Researcher: How can a small helical binder cover exposed hydrophobic side chains while accommodating the charged ones around them? That is the problem at this site on an HTH marR-type domain-containing protein from Bacteroidales.

Target: MTEKKIDAVTENLSRILPILGKIFMKGVRAKTSYPPHVIFVMGALTHHGKLTMTGIGNHLSVPKPQVTTLIDRLIAEELVERLNDEKDRRIIYIQLTEKGKGRFKEIKSLMSESMKSALSELEEEMLDKLLLSSDAVCEALILLNEKFQQGYCHLTNSKASE

Starting binder, 93 residues: SSSFFEELIRRMVKSFAKAVGKEEEFDKVFEKYESGEIKSFKDALKELFPGFFKDIENEEDFIDFLSFMVLAFIDALSDEELDLLFSLFAAFQ

The two are predicted to dock like this:
């Protein structure tokens, strides 16, 4: 019975992730016309600060002509800009403009709005159940995370006596 | 037979499978993938993680999940995790 409970919980948690993706992204897709490549490029530039055209192509696993088309669109929308390396003019970096950084932040905010809108459609009784069950999930996962951290610290920290 | 890129992704997926207690299932599924019994990397993922893929009806659903991960967690992702997301995205192109 315990193993069947563990299997069922694992299955439920695995199903939650793709469902959350659908719900969070619904508002983004409804309110923007950006294809997924745009989100991924803006994410990569946020993470790395700046990238060459080759670097962007490597991250997206997309042929260079398609990267050029995508970047030209983003430049036309003033979301990214080109920077020439002063020492080697053949090296061109791409980075987010301040407008681009603001746009990426706005897209993230649309996710939160999408979830709130979806939750507002639930009947009160279902929202009560979701509140209770989500609290239980949070409590359990925080506990699991603490046990993981404690076990890891015991294995790796030989000087933690102080 | 596998490219360097495909091997990197396989290693990351194996680590996740081990973390959730599916290491033996990973080995079986990817043996089928290597033999050609499973035709695509996407189909191998569906067999290994059926719960996750149960509610994915099309490529758009999976792309929504990957986009969500980028938007929600970009500041917390390692280079390896980001590369994994991008590689999974590319697999649906």
């Amino acid at each position: 019975m315990t193993e069947k409970k563990i299997d069922a919980v694992t299955e439920n948690l695995s199903r939650i992730l793709p469902i959350l993706g659908k719900i969070f992204m619904k508002g983004v897709r409804a309110k923007t016309s950006y294809p997924p490549h745009v989100i991924f490029v803006m994410g990569a530039l946020t993470h790395h600060g700046k990238l060459t055209m080759t670097g962007i192509g490597n991250h997206l696993s997309v042929p260079k002509p398609q990267v050029t088309t995508l970047i030209d669109r983003l430049i036309a929308e003033e979301l990214v800009e080109r920077l020439n390396d002063e020492k080697d003019r053949r090296i061109i970096y791409i980075q987010l403009t301040e407008k681009g950084k603001g746009r990426f932040k706005e897209i993230k905010s649309l996710m939160s709005e999408s979830m709130k809108s979806a939750l507002s459609e639930l009947e009160e009784e279902m929202l009560d159940k979701l509140l209770l069950s989500s609290d239980a999930v949070c409590e359990a996962l925080i506990l699991l995370n603490e046990k993981f951290q404690q076990g890891y610290c015991h294995l790796t920290n030989s000087k933690a006596s102080e | 037979s596998s490219s360097f890129f495909e091997e990197l992704i396989r290693r990351m997926v194996k680590s996740f499978a081990k973390a959730v207690g599916k290491e033996e299932e990973f080995d079986k599924v990817f043996e089928k993938y290597e033999s050609g019994e499973i035709k695509s990397f996407k189909d191998a993922l569906k067999e290994l993680f059926p719960g996750f893929f149960k509610d994915i009806e099309n490529e758009e659903d999976f792309i929504d999940f990957l986009s969500f991960m980028v938007l929600a967690f970009i500041d917390a992702l390692s280079d390896e995790e980001l590369d994994l997301l991008f590689s999974l995205f590319a697999a649906f192109q």

Modeller: All structures and outcomes here are computed, with designs judged at their predicted interfaces, and nothing is measured. The starting binder is the current lead.

Researcher: Would I56G, L71M, I74H and S78L together change how it binds?

Modeller: Yes, it is predicted to bind more weakly. In a binder loop, Gly56 gives up isoleucine's contact with target Pro18. In helix 5, Met71 loses target Met25, while His74 leaves Gly43 and hydrogen-bonds to Lys108. Loop residue Leu78 finds no steady partner. The whole pose shifts, obscuring individual effects.

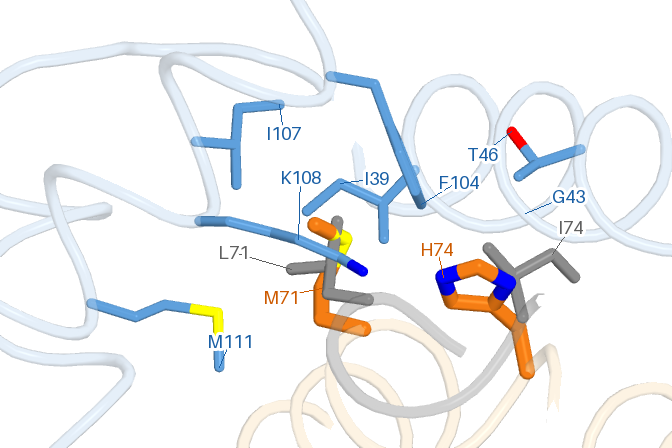
L71M and I74H near target Ile39, Gly43, Phe104 and Lys108, with old side chains gray, new ones orange and target residues blue. Here and below, any dashes link polar atoms that lie close in one sampled model; only those that persist from model to model count as bonds in the text.

Researcher: Your verdict on K14R with F52Q: tighter, looser or the same?

Modeller: Far looser, in the prediction, with no reliable pose. Binder Lys14, in helix 1, has no steady contact to lose, but Phe52 in helix 4 covers target Leu17 and Pro18. Polar glutamine probably suits that patch poorly.

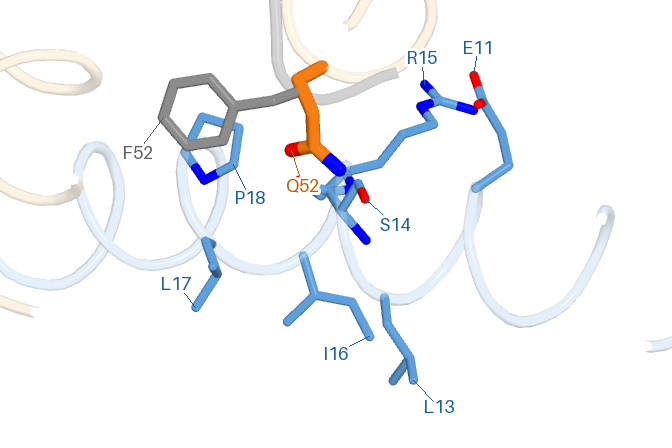
F52Q near target Leu17 and Pro18, with the variant laid onto the earlier pose.

Researcher: After F52Q with K54R, does binding go down?

Modeller: Yes, predicted binding falls sharply, again without a dependable pose. Arginine preserves the positive charge of binder Lys54, which sits in helix 4 beside target Arg15. Losing the Phe52 ring is the shared suspect.

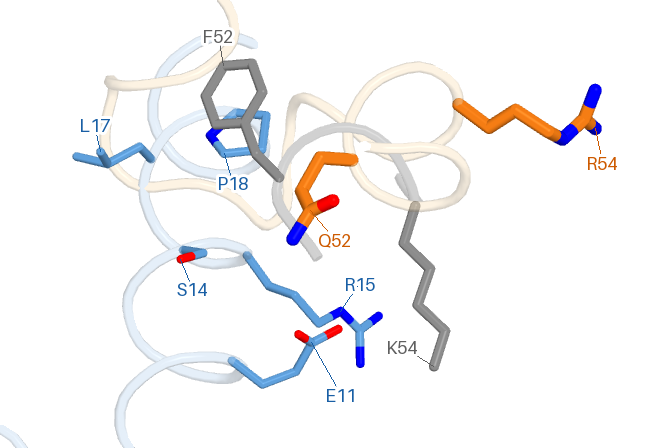
F52Q and K54R near target Arg15, Leu17 and Pro18, with the variant laid onto the earlier pose.

Researcher: Is I9L with G51S worth making?

Modeller: Probably, since a gain is predicted, and this variant becomes the current lead. In binder helix 4, Ser51 rests against target Glu11, where glycine offers a backbone hydrogen bond. Position 9, in helix 1, has no steady contact either way. These contacts don't clearly explain the gain.

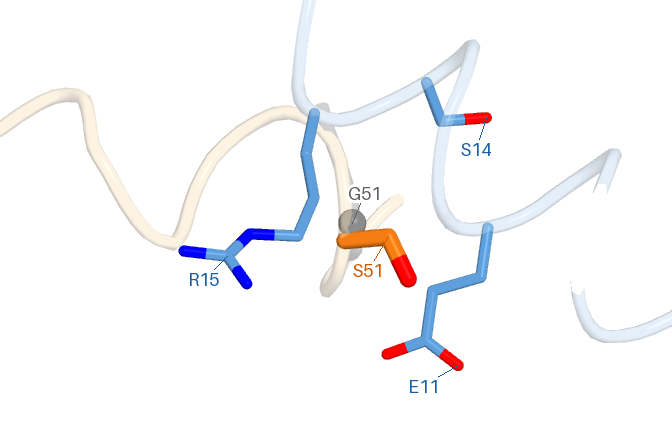
G51S beside target Glu11, Ser14 and Arg15.

Researcher: Would F52L with F86E be a gain or a loss?

Modeller: A large predicted loss. Binder Leu52 keeps target Pro18 but loses Leu17. In helix 6, Glu86 hydrogen-bonds to target His59 but abandons phenylalanine's contacts with Phe40 and Ala44. One polar bond seems poor compensation for uncovering two hydrophobic patches.

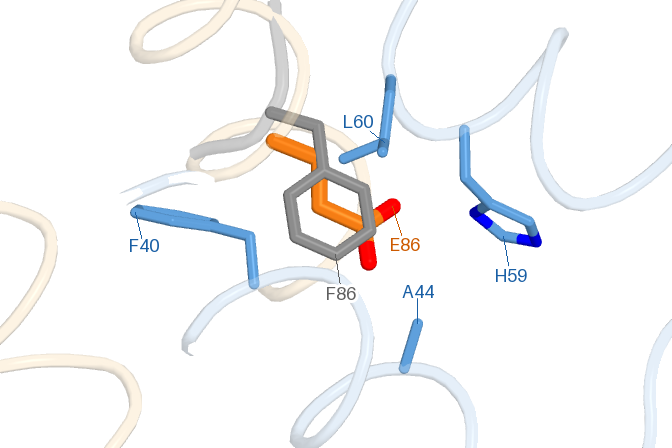
F86E near target Phe40, Ala44, His59 and Leu60.

Researcher: Does K54L with V70P disrupt association?

Modeller: Yes, severely in the model, leaving no trustworthy pose. Leucine removes the binder's positive charge beside target Arg15. Proline replaces a valine touching target Phe40 and, lacking a backbone NH, may distort binder helix 5.

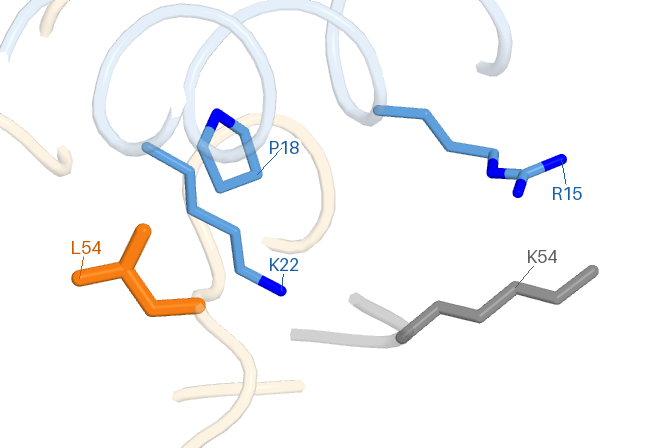
K54L near target Arg15, Pro18 and Lys22, with the variant laid onto the earlier pose.

Researcher: Would K54R, A72M, I74V and F89Y bind any differently from the current lead?

Modeller: Yes, more strongly by prediction, so all four carry forward. Binder Arg54 adds a salt bridge to target Glu11, despite remaining near Arg15. In helix 5, Met72 reaches target Phe24 and Met111, where alanine only grazes Met111. Val74 adds target Thr46 and retains the backbone bond to His47. In helix 6, Tyr89 keeps target Pro36, His37 and Phe40. Charge pairing and fuller hydrophobic coverage may both help, though neither is isolated.

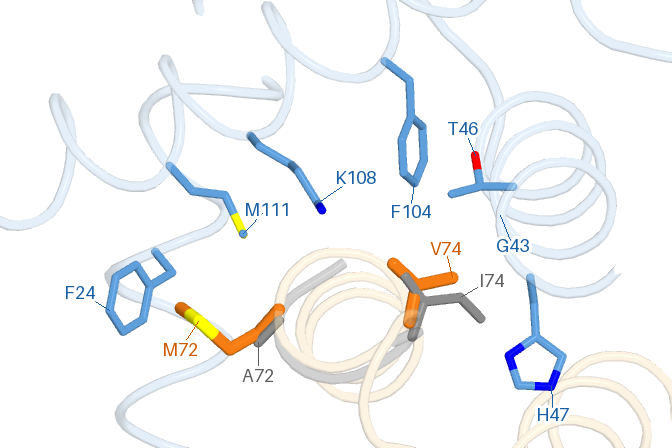
I74V and A72M near target Phe24, Thr46, His47 and Met111.

Researcher: Tighter, looser or the same with F65Y, L66V, F86Y and A90V?

Modeller: Looser, as modelled. In binder helix 5, Tyr65 loses target Pro18, while Val66 gains fuller contact with Phe40. In helix 6, Tyr86 hydrogen-bonds to the backbone of target Phe40 and Ala44 but loses His59, and Val90 meets Ser61. The added hydroxyls may displace well-seated rings.

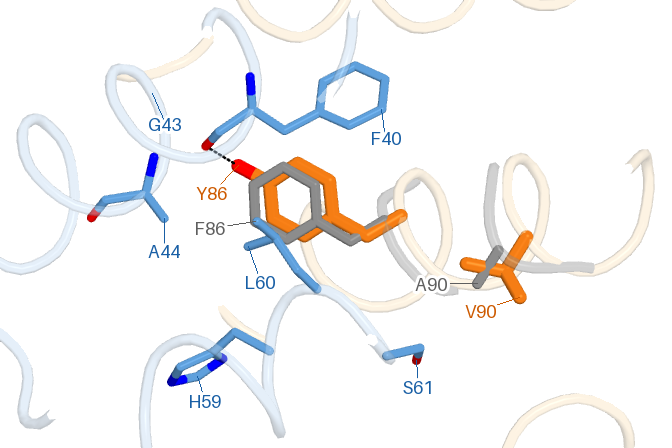
F86Y and A90V near target Phe40, Ala44, His59 and Ser61.

Researcher: Does binding drop after D55E with L66I?

Modeller: No, it is expected to stay about level, so the current lead stands. Binder loop residue Glu55 preserves aspartate's salt bridge to target Arg15 and adds contact with Pro18. Ile66 settles against target Phe40, but binder Phe65 loses Pro18. These conservative changes seem to trade contacts evenly.

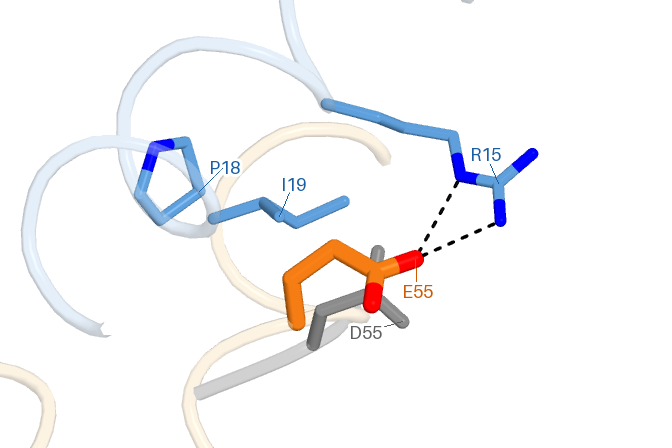
D55E beside target Arg15, Pro18 and Ile19.

Researcher: Is L66E with L82P worth it?

Modeller: Probably not: predicted binding falls steeply and the pose becomes uncertain. Glutamate puts charge where binder Leu66 brushes target Phe40. Proline removes the leucine lying against target His47 and may bend binder helix 6.

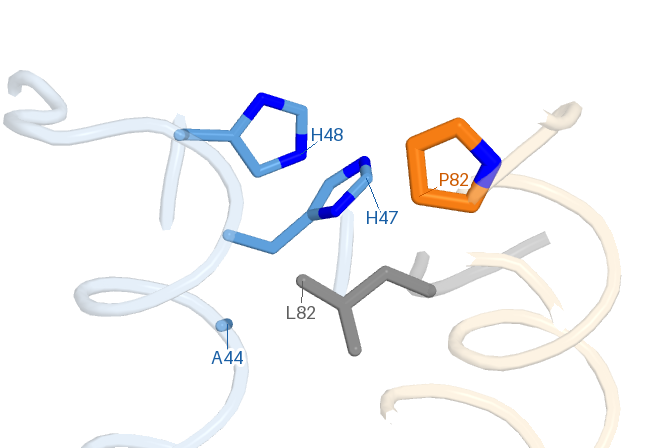
L82P near target Ala44, His47 and His48.

Researcher: Gain or loss for R54L with L77Q?

Modeller: A large computed loss. Binder Leu54 still touches target Arg15 but cannot form the salt bridge to Glu11. Loop residue Gln77 loses only a faint contact with target His47. The bridge looks the likelier cause, suggesting that it outweighs repulsion from Arg15.

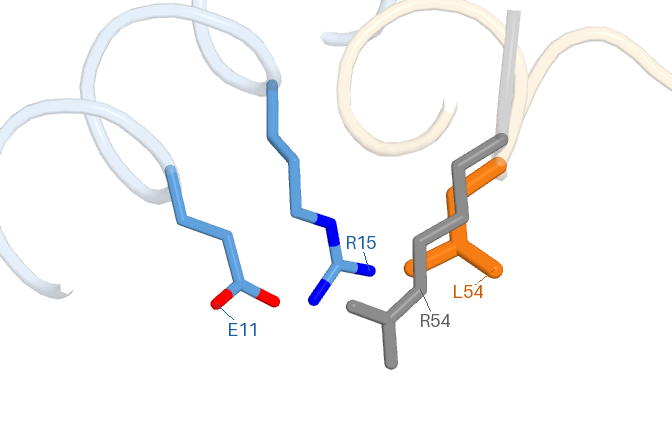
R54L beside target Glu11 and Arg15.

Researcher: Does S51Y with F52H disrupt association?

Modeller: Yes, badly, in the prediction. Neither new binder residue holds a steady contact, so their predecessors' contacts with target Glu11, Leu17 and Pro18 vanish, along with binder Arg54's salt bridge. A bulky tyrosine beside a more polar ring may unseat helix 4.

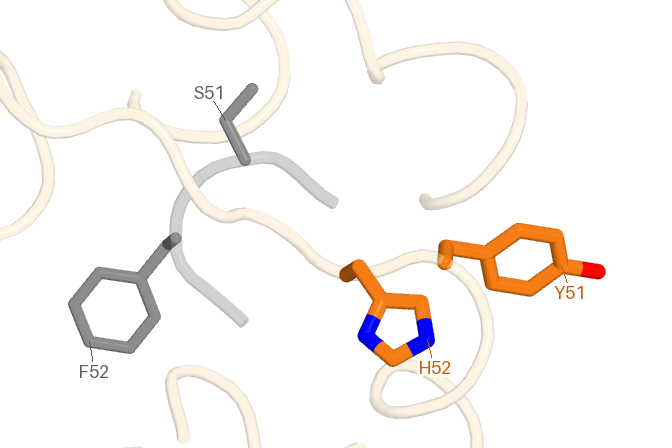
F52H and S51Y, with the old binder laid onto the new pose and no target residue close enough to draw.

Researcher: Would I56A with D83N bind any differently?

Modeller: Yes, far more weakly by prediction. Binder Ala56 no longer reaches target Pro18, and Phe52 loses it too, while Arg54's bridge breaks. In helix 6, Asn83 keeps aspartate's hydrogen bond to target His59 but loses the accompanying packing. Isoleucine may brace the region around Pro18, though the lost charge could also matter.

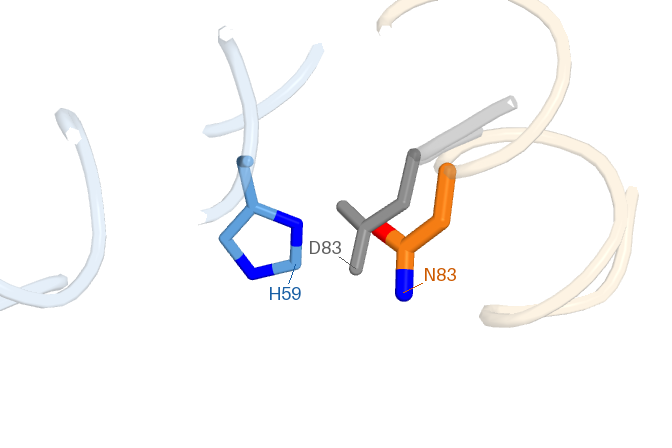
D83N beside target His59.

Researcher: Your verdict on F5K with S67Q?

Modeller: Tighter, the model predicts, making this variant the current lead. In binder helix 5, Gln67 keeps serine's contact with target Met25 and extends to Pro36 and Phe40. In helix 1, Lys5 only skims the target's Ser61 to Pro63 loop, where phenylalanine rests on Ser61. Glutamine's reach is a plausible reason, but the mutations come together.

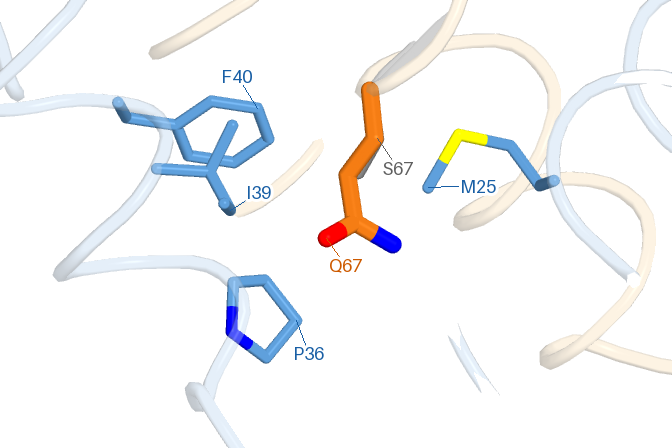
S67Q near target Met25, Pro36, Ile39 and Phe40.

Researcher: Does binding go down after F52Q with F86L?

Modeller: Yes, predicted binding drops a long way. Binder Gln52 leaves target Pro18 to hydrogen-bond with Ser14. Leu86 keeps target Phe40 and His59 but loses Ala44 and Leu60. Being hydrophobic may be insufficient there without the ring's breadth.

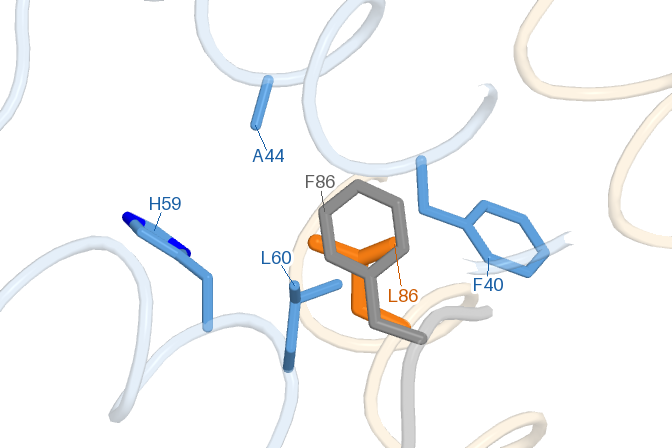
F86L near target Phe40, Ala44, His59 and Leu60.

Researcher: Is F52Q with L71V worth making?

Modeller: Probably not, as a large fall is predicted. Binder Gln52 only grazes target Ser14 and Pro18. The shorter Val71 gains target Lys108 but loses Met25 and Ile39, and binder Phe68 slips off Leu20 and Met25. The hydrophobic centre appears to loosen, although F52Q could account for much of the fall.

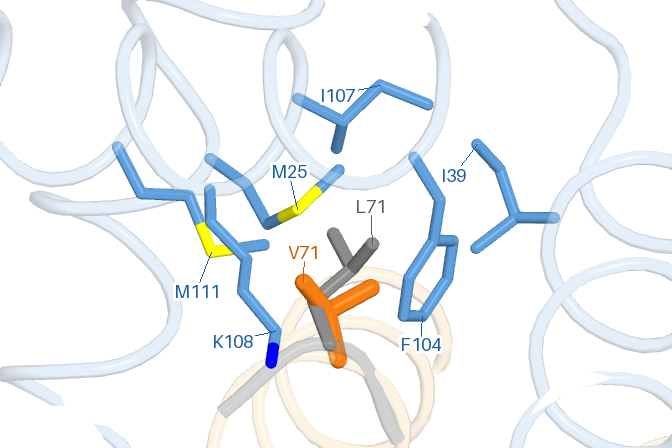
L71V near target Met25, Ile39, Phe104 and Met111.

Researcher: Would F52K with Q67E be a gain or a loss?

Modeller: A large predicted loss, with no credible pose. Both put charges where the binder meets nonpolar target residues: Pro18 for position 52, and Met25, Pro36 and Phe40 for position 67. Stripping water from those charges is probably costly.

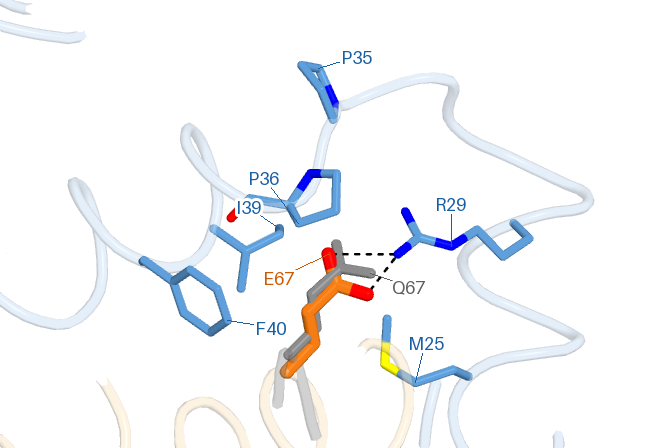
Q67E near target Met25, Pro36 and Phe40.

Researcher: Does Q67K with F86D disrupt association?

Modeller: Yes, predicted association weakens. Binder Lys67 trades target Phe40 for Ile39 and a hydrogen bond to the Tyr34 backbone. Asp86 hydrogen-bonds to target His37 and Ser61 but loses Ala44 and His59. The polar bonds apparently fail to repay the lost packing.

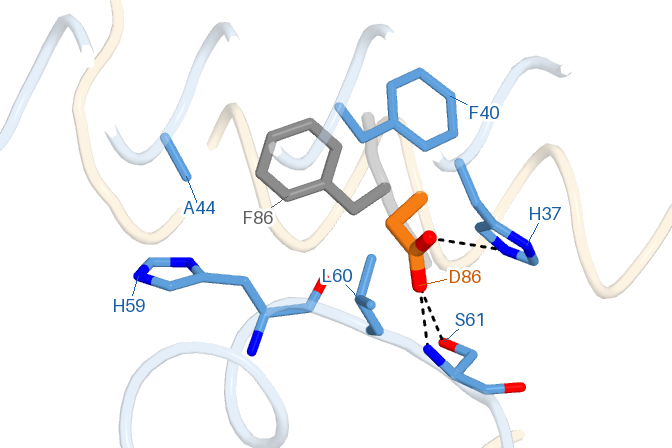
F86D near target His37, Phe40, Leu60 and Ser61.

Researcher: Which design is best overall?

Modeller: The one carrying F5K, I9L, G51S, K54R, S67Q, A72M, I74V and F89Y. Its modelled interface is confident, and it is predicted to bind far better than the start.

Final binder: SSSFKEELLRRMVKSFAKAVGKEEEFDKVFEKYESGEIKSFKDALKELFPSFFRDIENEEDFIDFLQFMVLMFVDALSDEELDLLFSLYAAFQ

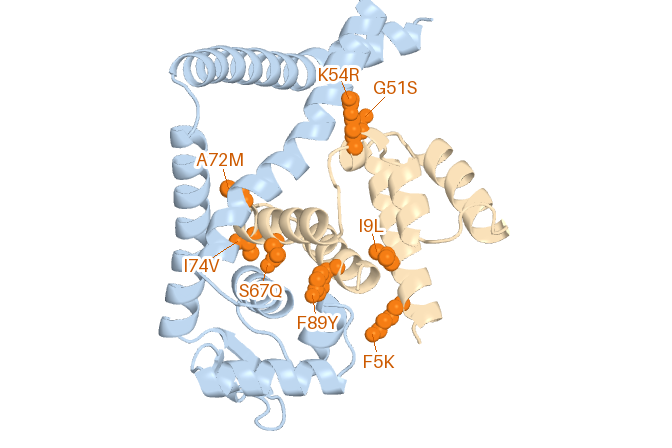
The whole final complex, with the target pale blue, the binder pale orange and side chains that differ from the start as orange spheres.

Researcher: What does this target want from a binder?

Modeller: The predictions favor broad hydrophobic coverage with charge pairs around it. Binder Phe52, Ile56 and Phe65 cover target Pro18. Phe68, Leu71 and Met72 cover the surface around target Phe24, Met25 and Met111, while Val74 fits against Thr46 and His47. Binder Phe86 and Tyr89 flank target Phe40, which the long, neutral Gln67 also reaches.

At the rim, they favor a small residue at binder position 51, Arg54 facing target Glu11, and either acid at 55 facing Arg15. Binder Glu60, Asp61 and Asp64 pair with target Arg29 and Lys22, though these are never varied.

They disfavor replacing binder Phe52 or Phe86, shrinking Ile56 or Leu71, putting leucine at 54, placing charge against nonpolar patches and introducing proline into interface helices. Every variant combines mutations, so each single-position preference remains an inference.